The target is a bacterial OmpA family protein, possibly a single domain of it: MKKVNTSAKNIFFVTGSAKLQPKSFKALNEVAAILKEDANLKLDIEGHTDNTGTDKINVPLSQNRAKSVFDYLVNKGGIDAGRLSSEGYGSSKPVADNKTAKGRGLNRRVEMKLKYY

The starting binder is a nanobody, numbered sequentially along its chain, as is the target: QVQLVESGGGSVQAGGSLRLSCAASGYSLKYFVVGWFRQAPGKEREGVAALNGRDGSTYYADSVKGRFTVSLDNAKNTVYLQMNSLKPEDTALYYCAAWFPLSYGLLAPHRVQYWGQGTQVTVSA

Modelled complex:
């Protein structure tokens, strides 16, 4: 992988927490708008961490972060819960080099997978 | 289930052109980033070009800028890769790919949600 497009992160959490930072809300509101445009769309929400800490810490943290996004889309976004799922993967699916601070920052993320039905 | 089917691969001499097509079924590509990755023998799969189906923006690897053009025909639910001024180093298996545009990491294979089977492009000197 020669090039990773480092588009700005859209979803941010308070450090060590599942609490969403307000700067995340614009992106989440756009996700909600997409889901409202087509009622057949479903969204899978995946939480991920960097490799600092243990799986016993990272898996629950990543799950709670995915759940915070889920809850935002339901409660503020008005999206039916049946159209959404959330799952945490801890550090098991890195996208960047965990040996660097920049890479760890990229690994601390929420991913979203859009599906029909 | 999005299914992506590539076509248009083949052999061509250096300096020639090919046009790859990727027809999607199951889902409309207008909600996805759609694009092309390639893998040469002994190398990792790398991003080539992508188009955001929602806003029409395009992205190209530096090695193909000015030579390759990606486009999307929403009515046919088909993405195209026009490859001009081909070089032997463009020889690879080319994959069509699709993923949600608000996901992080454009042109990164780990972000890809749906892959095609691949079509071979061979460029001879």
């Amino acid at each position: 992988m020669k090039k990773v497009n480092t588009s700005a992160k859209n979803i941010f959490f308070v450090t060590g927490s599942a609490k969403l930072q307000p700067k995340s809300f614009k992106a989440l509101n756009e996700v909600a708008a997409i889901l409202k445009e087509d009622a057949n769309l479903k969204l899978d929400i995946e939480g991920h961490t960097d490799n600092t800490g243990t799986d016993k810490i990272n898996v629950p943290l990543s799950q709670n972060r995915a759940k915070s996004v889920f809850d935002y889309l339901v409660n503020k976004g008005g999206i039916d819960a049946g159209r959404l799922s959330s799952e945490g993967y801890g550090s098991s699916k890195p996208v960047a080099d965990n040996k660097t601070a920049k890479g760890r920052g990229l690994n601390r993320r929420v991913e979203m997978k859009l599906k029909y039905y | 289930q999005v299914q992506l089917v590539e076509s248009g691969g083949g052999s061509v001499q250096a300096g020639g052109s090919l046009r790859l097509s990727c027809a999607a079924s199951g889902y409309s590509l207008k909600y996805f980033v759609v694009g092309w990755f390639r893998q040469a023998p002994g190398k990792e799969r790398e991003g080539v070009a992508a188009l955001n189906g929602r806003d029409g923006s395009t992205y190209y690897a530096d090695s193909v800028k000015g030579r390759f053009t990606v486009s999307l025909d929403n009515a046919k639910n088909t993405v195209y890769l026009q490859m001009n001024s081909l070089k032997p180093e463009d020889t690879a298996l080319y994959y069509c790919a699709a993923w949600f545009p608000l996901s992080y990491g454009l042109l990164a294979p780990h972000r890809v949600q749906y892959w095609g089977q691949g079509t071979q492009v061979t460029v001879s000197a």

All structures here, and all verdicts on whether binding rises, falls or holds, come from computation rather than measurement.

## Variant 1: across the three CDRs

What does Y27K/R54G/F100H/Y104R do to the starting design? It is expected to reduce affinity, and the model finds no convincing way to dock it. Originally, the binder's Phe100, in CDR3, rests against the target's Ile34, Leu43, Met112 and Leu114, a greasy patch that probably suits polar histidine less well. The variant also gives up a salt bridge from the binder's Arg54 to target Glu37, and tyrosine packing at positions 27 and 104. Any of these losses could matter.

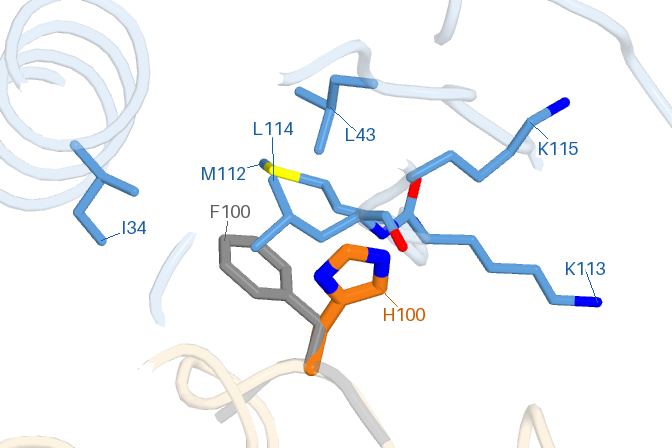
F100H, laid onto the earlier pose near target Ile34, Leu43, Met112 and Leu114, with the old side chain gray, the new one orange and target residues blue. In every panel, a dashed line is a polar contact in that particular model; a bond that most other predictions lack is treated as absent in the text.

## Variant 2: CDR2 and the middle of CDR3

How does Y59N/F100L/Y104V/G105R compare with the start? The modelled interface deteriorates, again without a reliable pose. Leucine keeps binder position 100 hydrophobic but lacks the broad ring that reached from the target's helix to its strands. Arginine adds bulk where the binder's Gly105 grazed target Asn5. Both are plausible costs, though neither is tested alone.

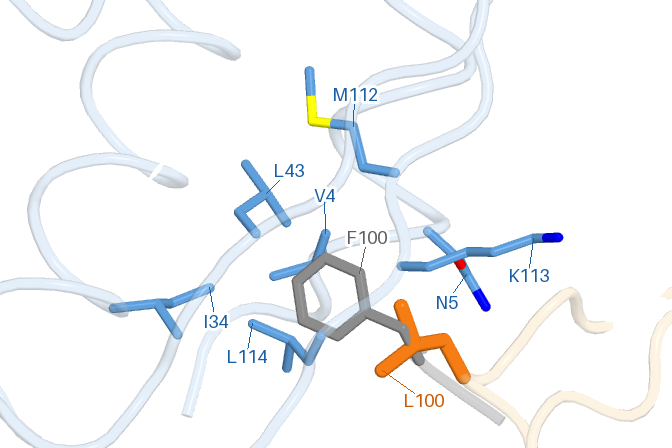
F100L with target Ile34, Leu43, Met112 and Leu114.

## Variant 3: positions 54, 107 and 111

And R54K/L107M/R111E? Predicted affinity drops, with no dependable docking, so the starting design stays. The binder's Arg111 formed a salt bridge with target Glu111, and glutamate would turn that attraction into repulsion, despite the target's positive Arg109 nearby. Lysine at binder position 54 keeps its charge, but may not reproduce arginine's pairing with target Glu37.

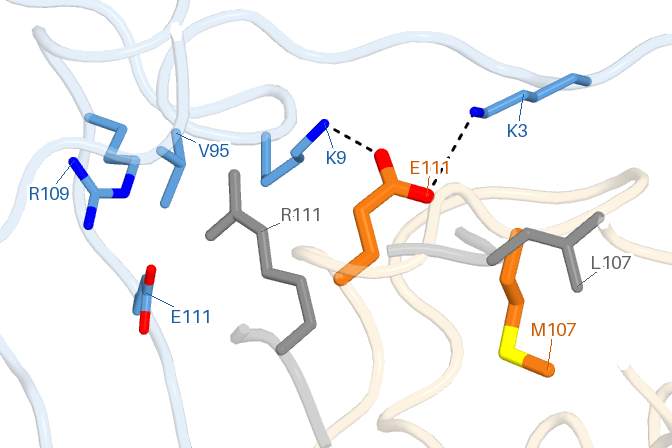
R111E and L107M with target Lys3, Val95, Arg109 and Glu111.

## Variant 4: CDR1 and CDR3

What comes of S28T/S103N/L106E/L107M? This set is expected to enhance affinity and becomes the best design so far. The binder's Ser103 only brushed target Met112, whereas the longer Asn103 hydrogen-bonds to that strand residue's backbone. The binder's Glu106 now lies against target Ser7, and its Met107 lightly meets Thr6, while Thr28 stays peripheral. The new hydrogen bond is an attractive explanation, but the credit belongs to the group.

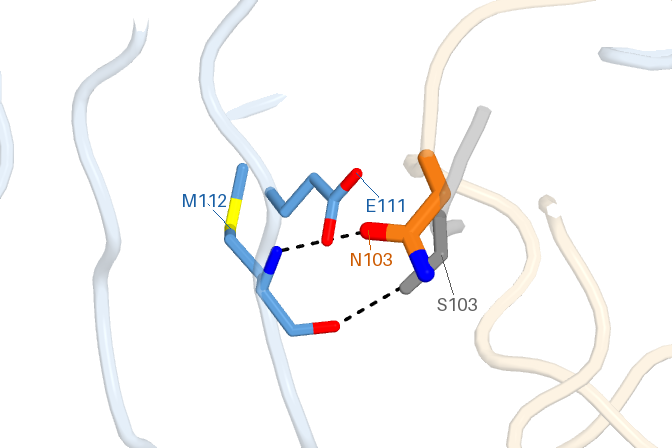
S103N with target Glu111 and Met112.

## Variant 5: aromatic and aliphatic swaps

Where does Y31F/F100Y/L102I/G105L lead? To lower predicted affinity than variant 4, and no trustworthy pose. The binder's Tyr31 loses a hydroxyl near target Asp38, while its Phe100 gains one among hydrophobic residues. Isoleucine reshapes the binder side chain touching target Val31. Leucine may also crowd the spot where the binder's Gly105 bonded backbone to backbone with target Ser7.

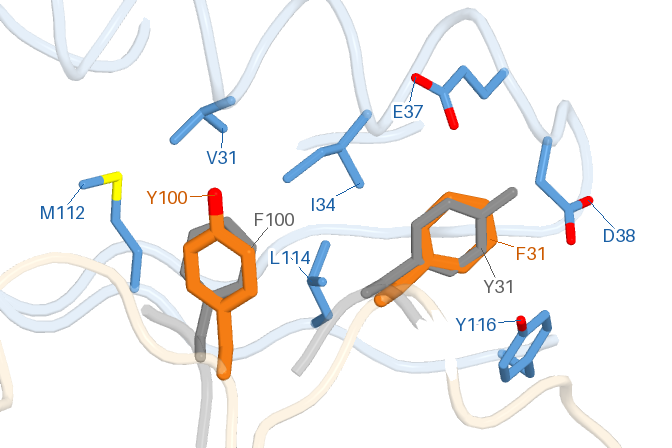
Y31F and F100Y with target Val31, Ile34, Glu37, Asp38, Met112 and Leu114.

## Variant 6: neighbours in CDR3

What happens with Y104S/G105P/E106L? Predicted affinity is essentially unchanged, and variant 4 is retained. The binder's Tyr104 was only skimming target Ala8, so serine sacrifices little. Proline has no backbone NH to donate, and the bond from binder position 105 to target Ser7 gives way to packing against Asn5. The binder's Leu106 finds no lasting partner. This stretch seems able to trade one contact for another.

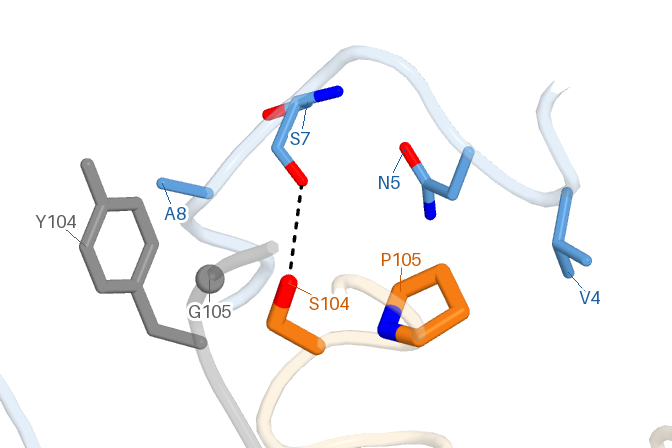
G105P and Y104S near target Val4, Asn5, Ser7 and Ala8, with the old binder laid onto the new pose.

## Variant 7: positions 33 and 104

How does V33T/Y104S fare? The modelled interface improves, making this the best design so far. The binder's Ser104 settles against target Ser7 and Lys9, where tyrosine had only a glancing contact with Ala8. A small polar residue may fit this loop more closely. Binder position 33 has no consistent target contact before or after, although an indirect contribution remains possible.

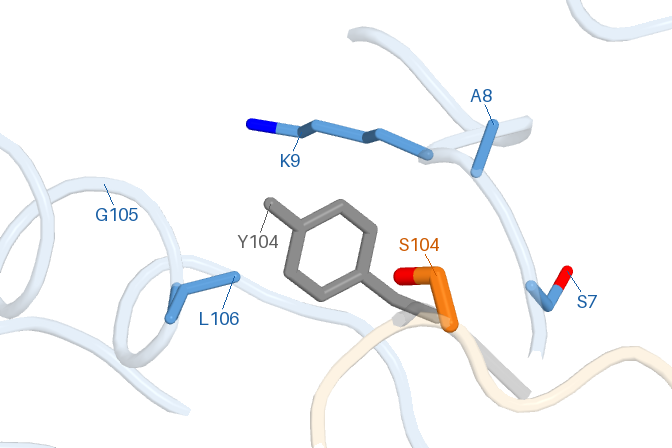
Y104S with target Ser7, Ala8 and Lys9.

## Variant 8: positions 27 and 105

What is the effect of Y27V/G105R? It is expected to reduce affinity relative to variant 7. The binder's Val27 still touches target Tyr116, but Arg105 loses the backbone hydrogen bonds that glycine made with target Thr6 and Ser7. A long side chain may prevent that close approach. The nanobody shifts, and new contacts, including a hydrogen bond from its Thr28 to target Tyr116, apparently fail to compensate.

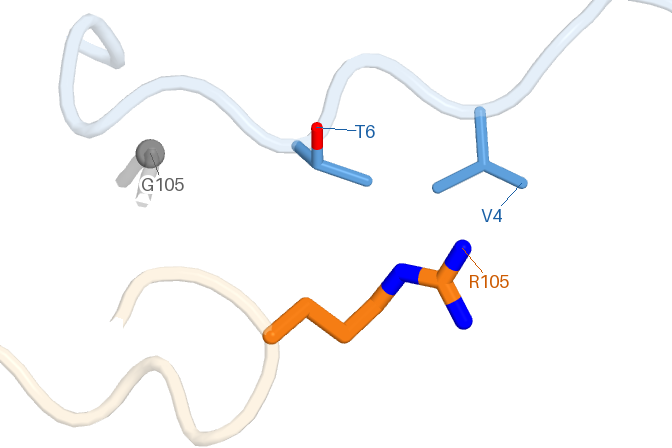
G105R near target Val4 and Thr6, with the old binder laid onto the new pose.

## Variant 9: smaller CDR3 side chains

Does N103G/H110S change anything? The computed affinity holds about level, so variant 7 stays. The binder gives up Asn103's bond to target Met112 and most of His110's contact with Val95. In exchange, its Gly103 backbone bonds to target Asn10, and its Ser104 to the backbone of Val110. These replacements may explain why asparagine is dispensable here.

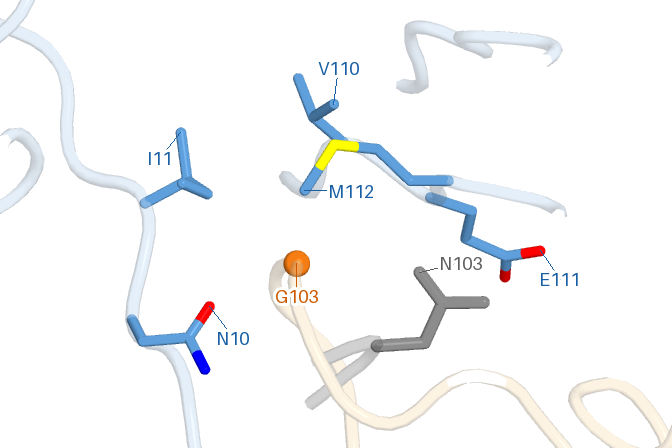
N103G with target Asn10, Val110, Glu111 and Met112.

## Variant 10: hydrophobic side chains

What about Y27F/R54F/W99M/R111L? The modelled interface deteriorates. The binder's Arg54 had salt bridges to Glu30 and Glu37 on the target's helix, and Phe54 merely rests on Glu30 and Ile34. Likewise, the binder's Leu111 touches target Glu111 without pairing with its charge. The binder's Phe27 keeps its contact with target Tyr116, and Met99 drops a faint one with Thr6. Packing appears to be a poor substitute for the salt bridges.

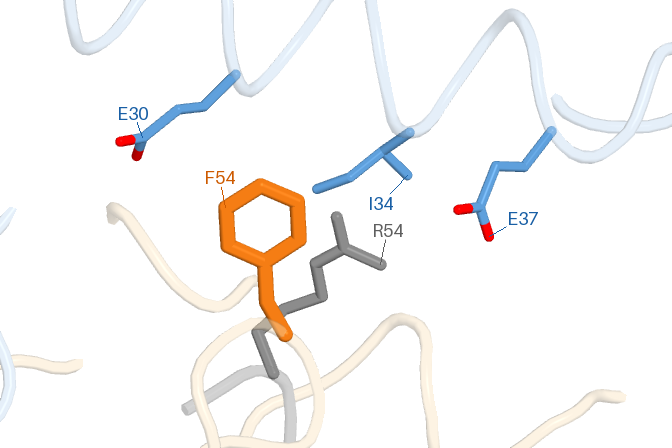
R54F with target Glu30, Ile34 and Glu37.

## Variant 11: CDR1 and the end of CDR3

How is Y31L/R111N/Q113K judged? It is expected to reduce affinity sharply, and no credible pose emerges. The binder's Tyr31 spanned target Ile34, Glu37, Asp38 and Leu41, a mixed surface suited to a ring with a polar tip. Asparagine cannot preserve the salt bridge to target Glu111. The binder's Gln113 bonded to the backbone of target Leu114 while touching Lys113, so lysine there could bring like charges together.

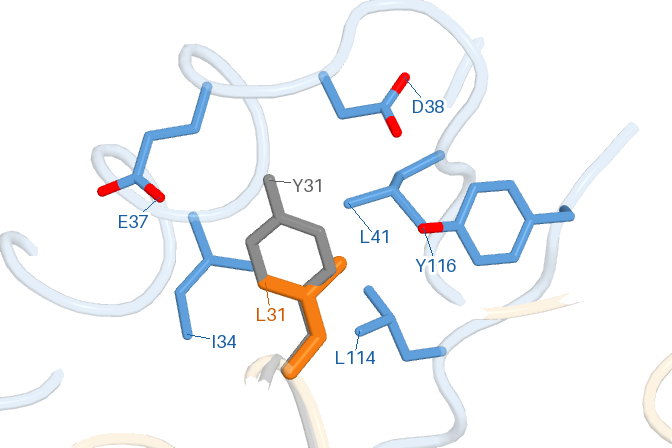
Y31L, laid onto the earlier pose near target Ile34, Glu37, Asp38 and Leu41.

## Variant 12: hydroxyls and a carboxylate

What follows from F32Y/F100Y/L102D? A large fall in predicted affinity, with no settled binding position. The binder's Leu102 lay against target Glu30, which would probably repel aspartate, and Tyr100 again brings a hydroxyl to the hydrophobic patch. The binder's Phe32 had touched target Leu114, but without a pose the role of tyrosine there is unclear.

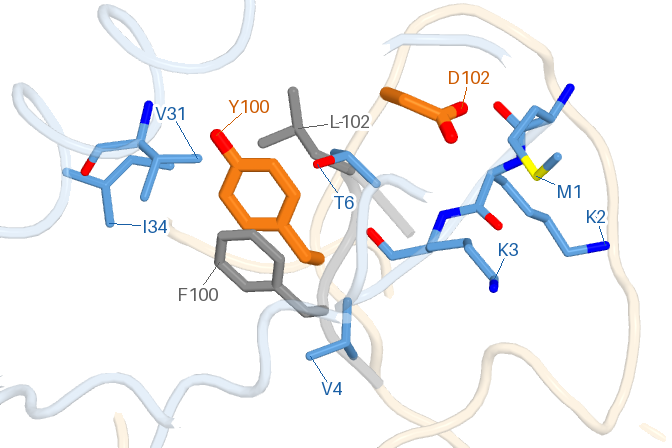
F100Y and L102D with target Val4, Thr6, Val31 and Ile34.

## Variant 13: one substitution per CDR

What does F32Y/G53A/A108L bring? The modelled interface improves, and this replaces variant 7 as the best design so far. The binder's Tyr32 keeps the packing on target Leu114 and adds a hydrogen bond to its backbone, suggesting that F32Y was not the main trouble in variant 12. The binder's Leu108 reaches target Lys3 and Val95, where alanine had no stable contact, while Ala53 makes none. The binder's Tyr27 and Tyr31 also gain hydrogen bonds to target Asp38 and Glu37, respectively. No single substitution can claim the gain.

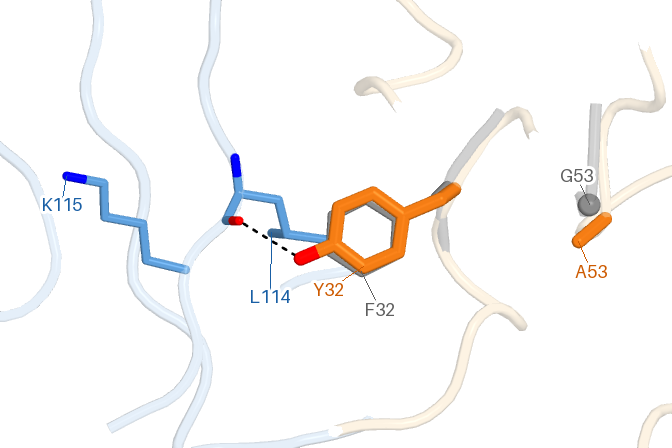
F32Y and G53A with target Leu114 and Lys115.

## Variant 14: positions 54, 108 and 111

How does R54L/L108A/R111Q measure up? It is expected to reduce affinity compared with variant 13. The salt bridges to target Glu37 and Glu111 disappear, as does the packing from the binder's Leu108. Its Leu54 still touches target Ile34 and adds Val4, but the pose moves, and its Tyr27 lets go of target Asp38 and Leu41. The pattern again suggests that the arginines help hold the nanobody in place.

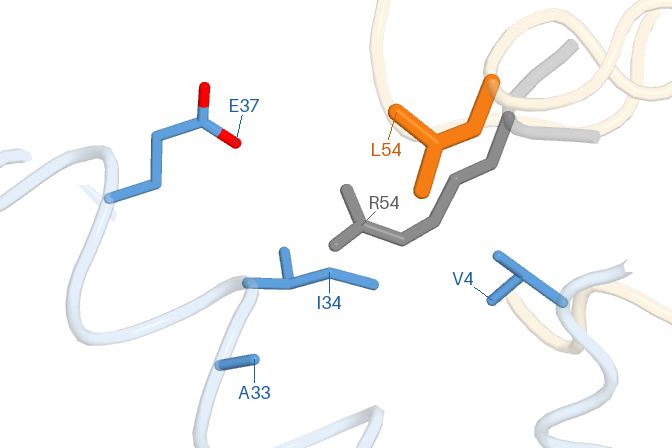
R54L with target Val4, Ile34 and Glu37.

## Variant 15: prolines and polar side chains

What results from Y27E/Y59P/F100H/G105P? The modelled interface deteriorates severely, leaving no plausible pose. Glutamate would put a negative charge where the binder's Tyr27 bonded to target Asp38. Proline removes the binder's Tyr59 side chain, which by now bonded to the backbone of target Thr6, and histidine again faces the hydrophobic patch. Since G105P was tolerated in variant 6, the other substitutions are likelier culprits.

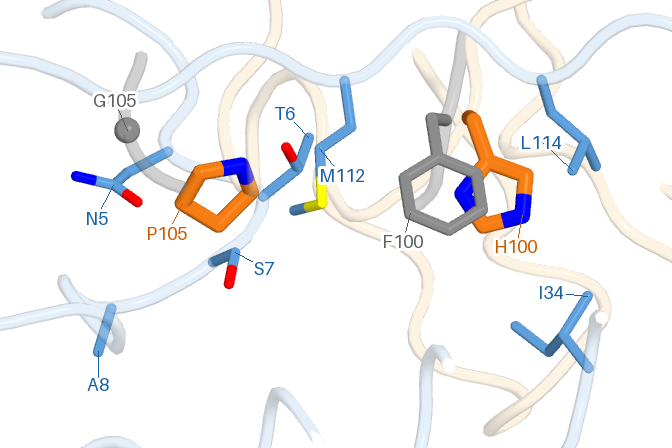
F100H and G105P, laid onto the earlier pose near target Thr6, Ser7, Ile34, Met112 and Leu114.

## What this target wants

The best design overall is variant 13, carrying S28T/F32Y/V33T/G53A/S103N/Y104S/L106E/L107M/A108L. Its predicted affinity is far better than the starting design's, though confidence in the modelled interface is only moderate.

Its sequence is: QVQLVESGGGSVQAGGSLRLSCAASGYTLKYYTVGWFRQAPGKEREGVAALNARDGSTYYADSVKGRFTVSLDNAKNTVYLQMNSLKPEDTALYYCAAWFPLNSGEMLPHRVQYWGQGTQVTVSA

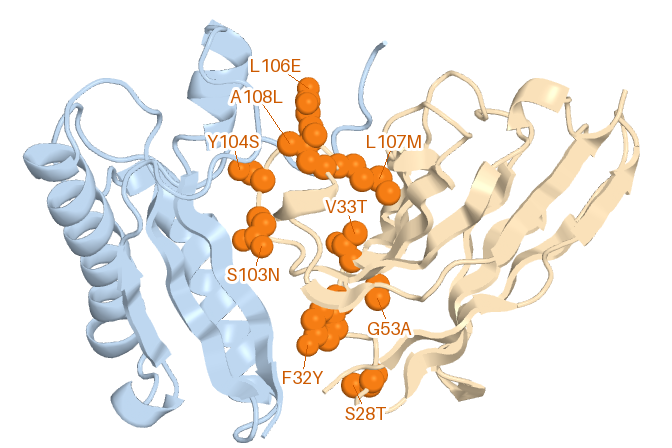
The final complex, with the target pale blue, the binder pale orange and side chains that differ from the start as orange spheres.

Substitutions always came in groups, so the lessons are inferences. The predictions favor phenylalanine at binder position 100, against target Val31, Ile34, Leu43, Met112 and Leu114, with Leu102 alongside. They also favor the binder's Arg54 and Arg111, paired with target Glu37 and Glu111. Tyrosines at binder positions 27, 31 and 32 combine packing with hydrogen bonds to target Asp38, Glu37 and the Leu114 backbone, which the binder's Gln113 also engages.

Along the target's N-terminal loop, the predictions favor a small Ser104 and Gly105 in the binder, followed by Glu106, which ends up paired with target Lys102, and hydrophobic Met107 and Leu108. Binder position 103 can reach the target through either asparagine's side chain or glycine's backbone.

The changes to avoid, on these predictions, are replacing the binder's Phe100 or either arginine, removing its tyrosines at 27 and 31, putting a long side chain at 105, and setting a carboxylate against the target's acidic residues.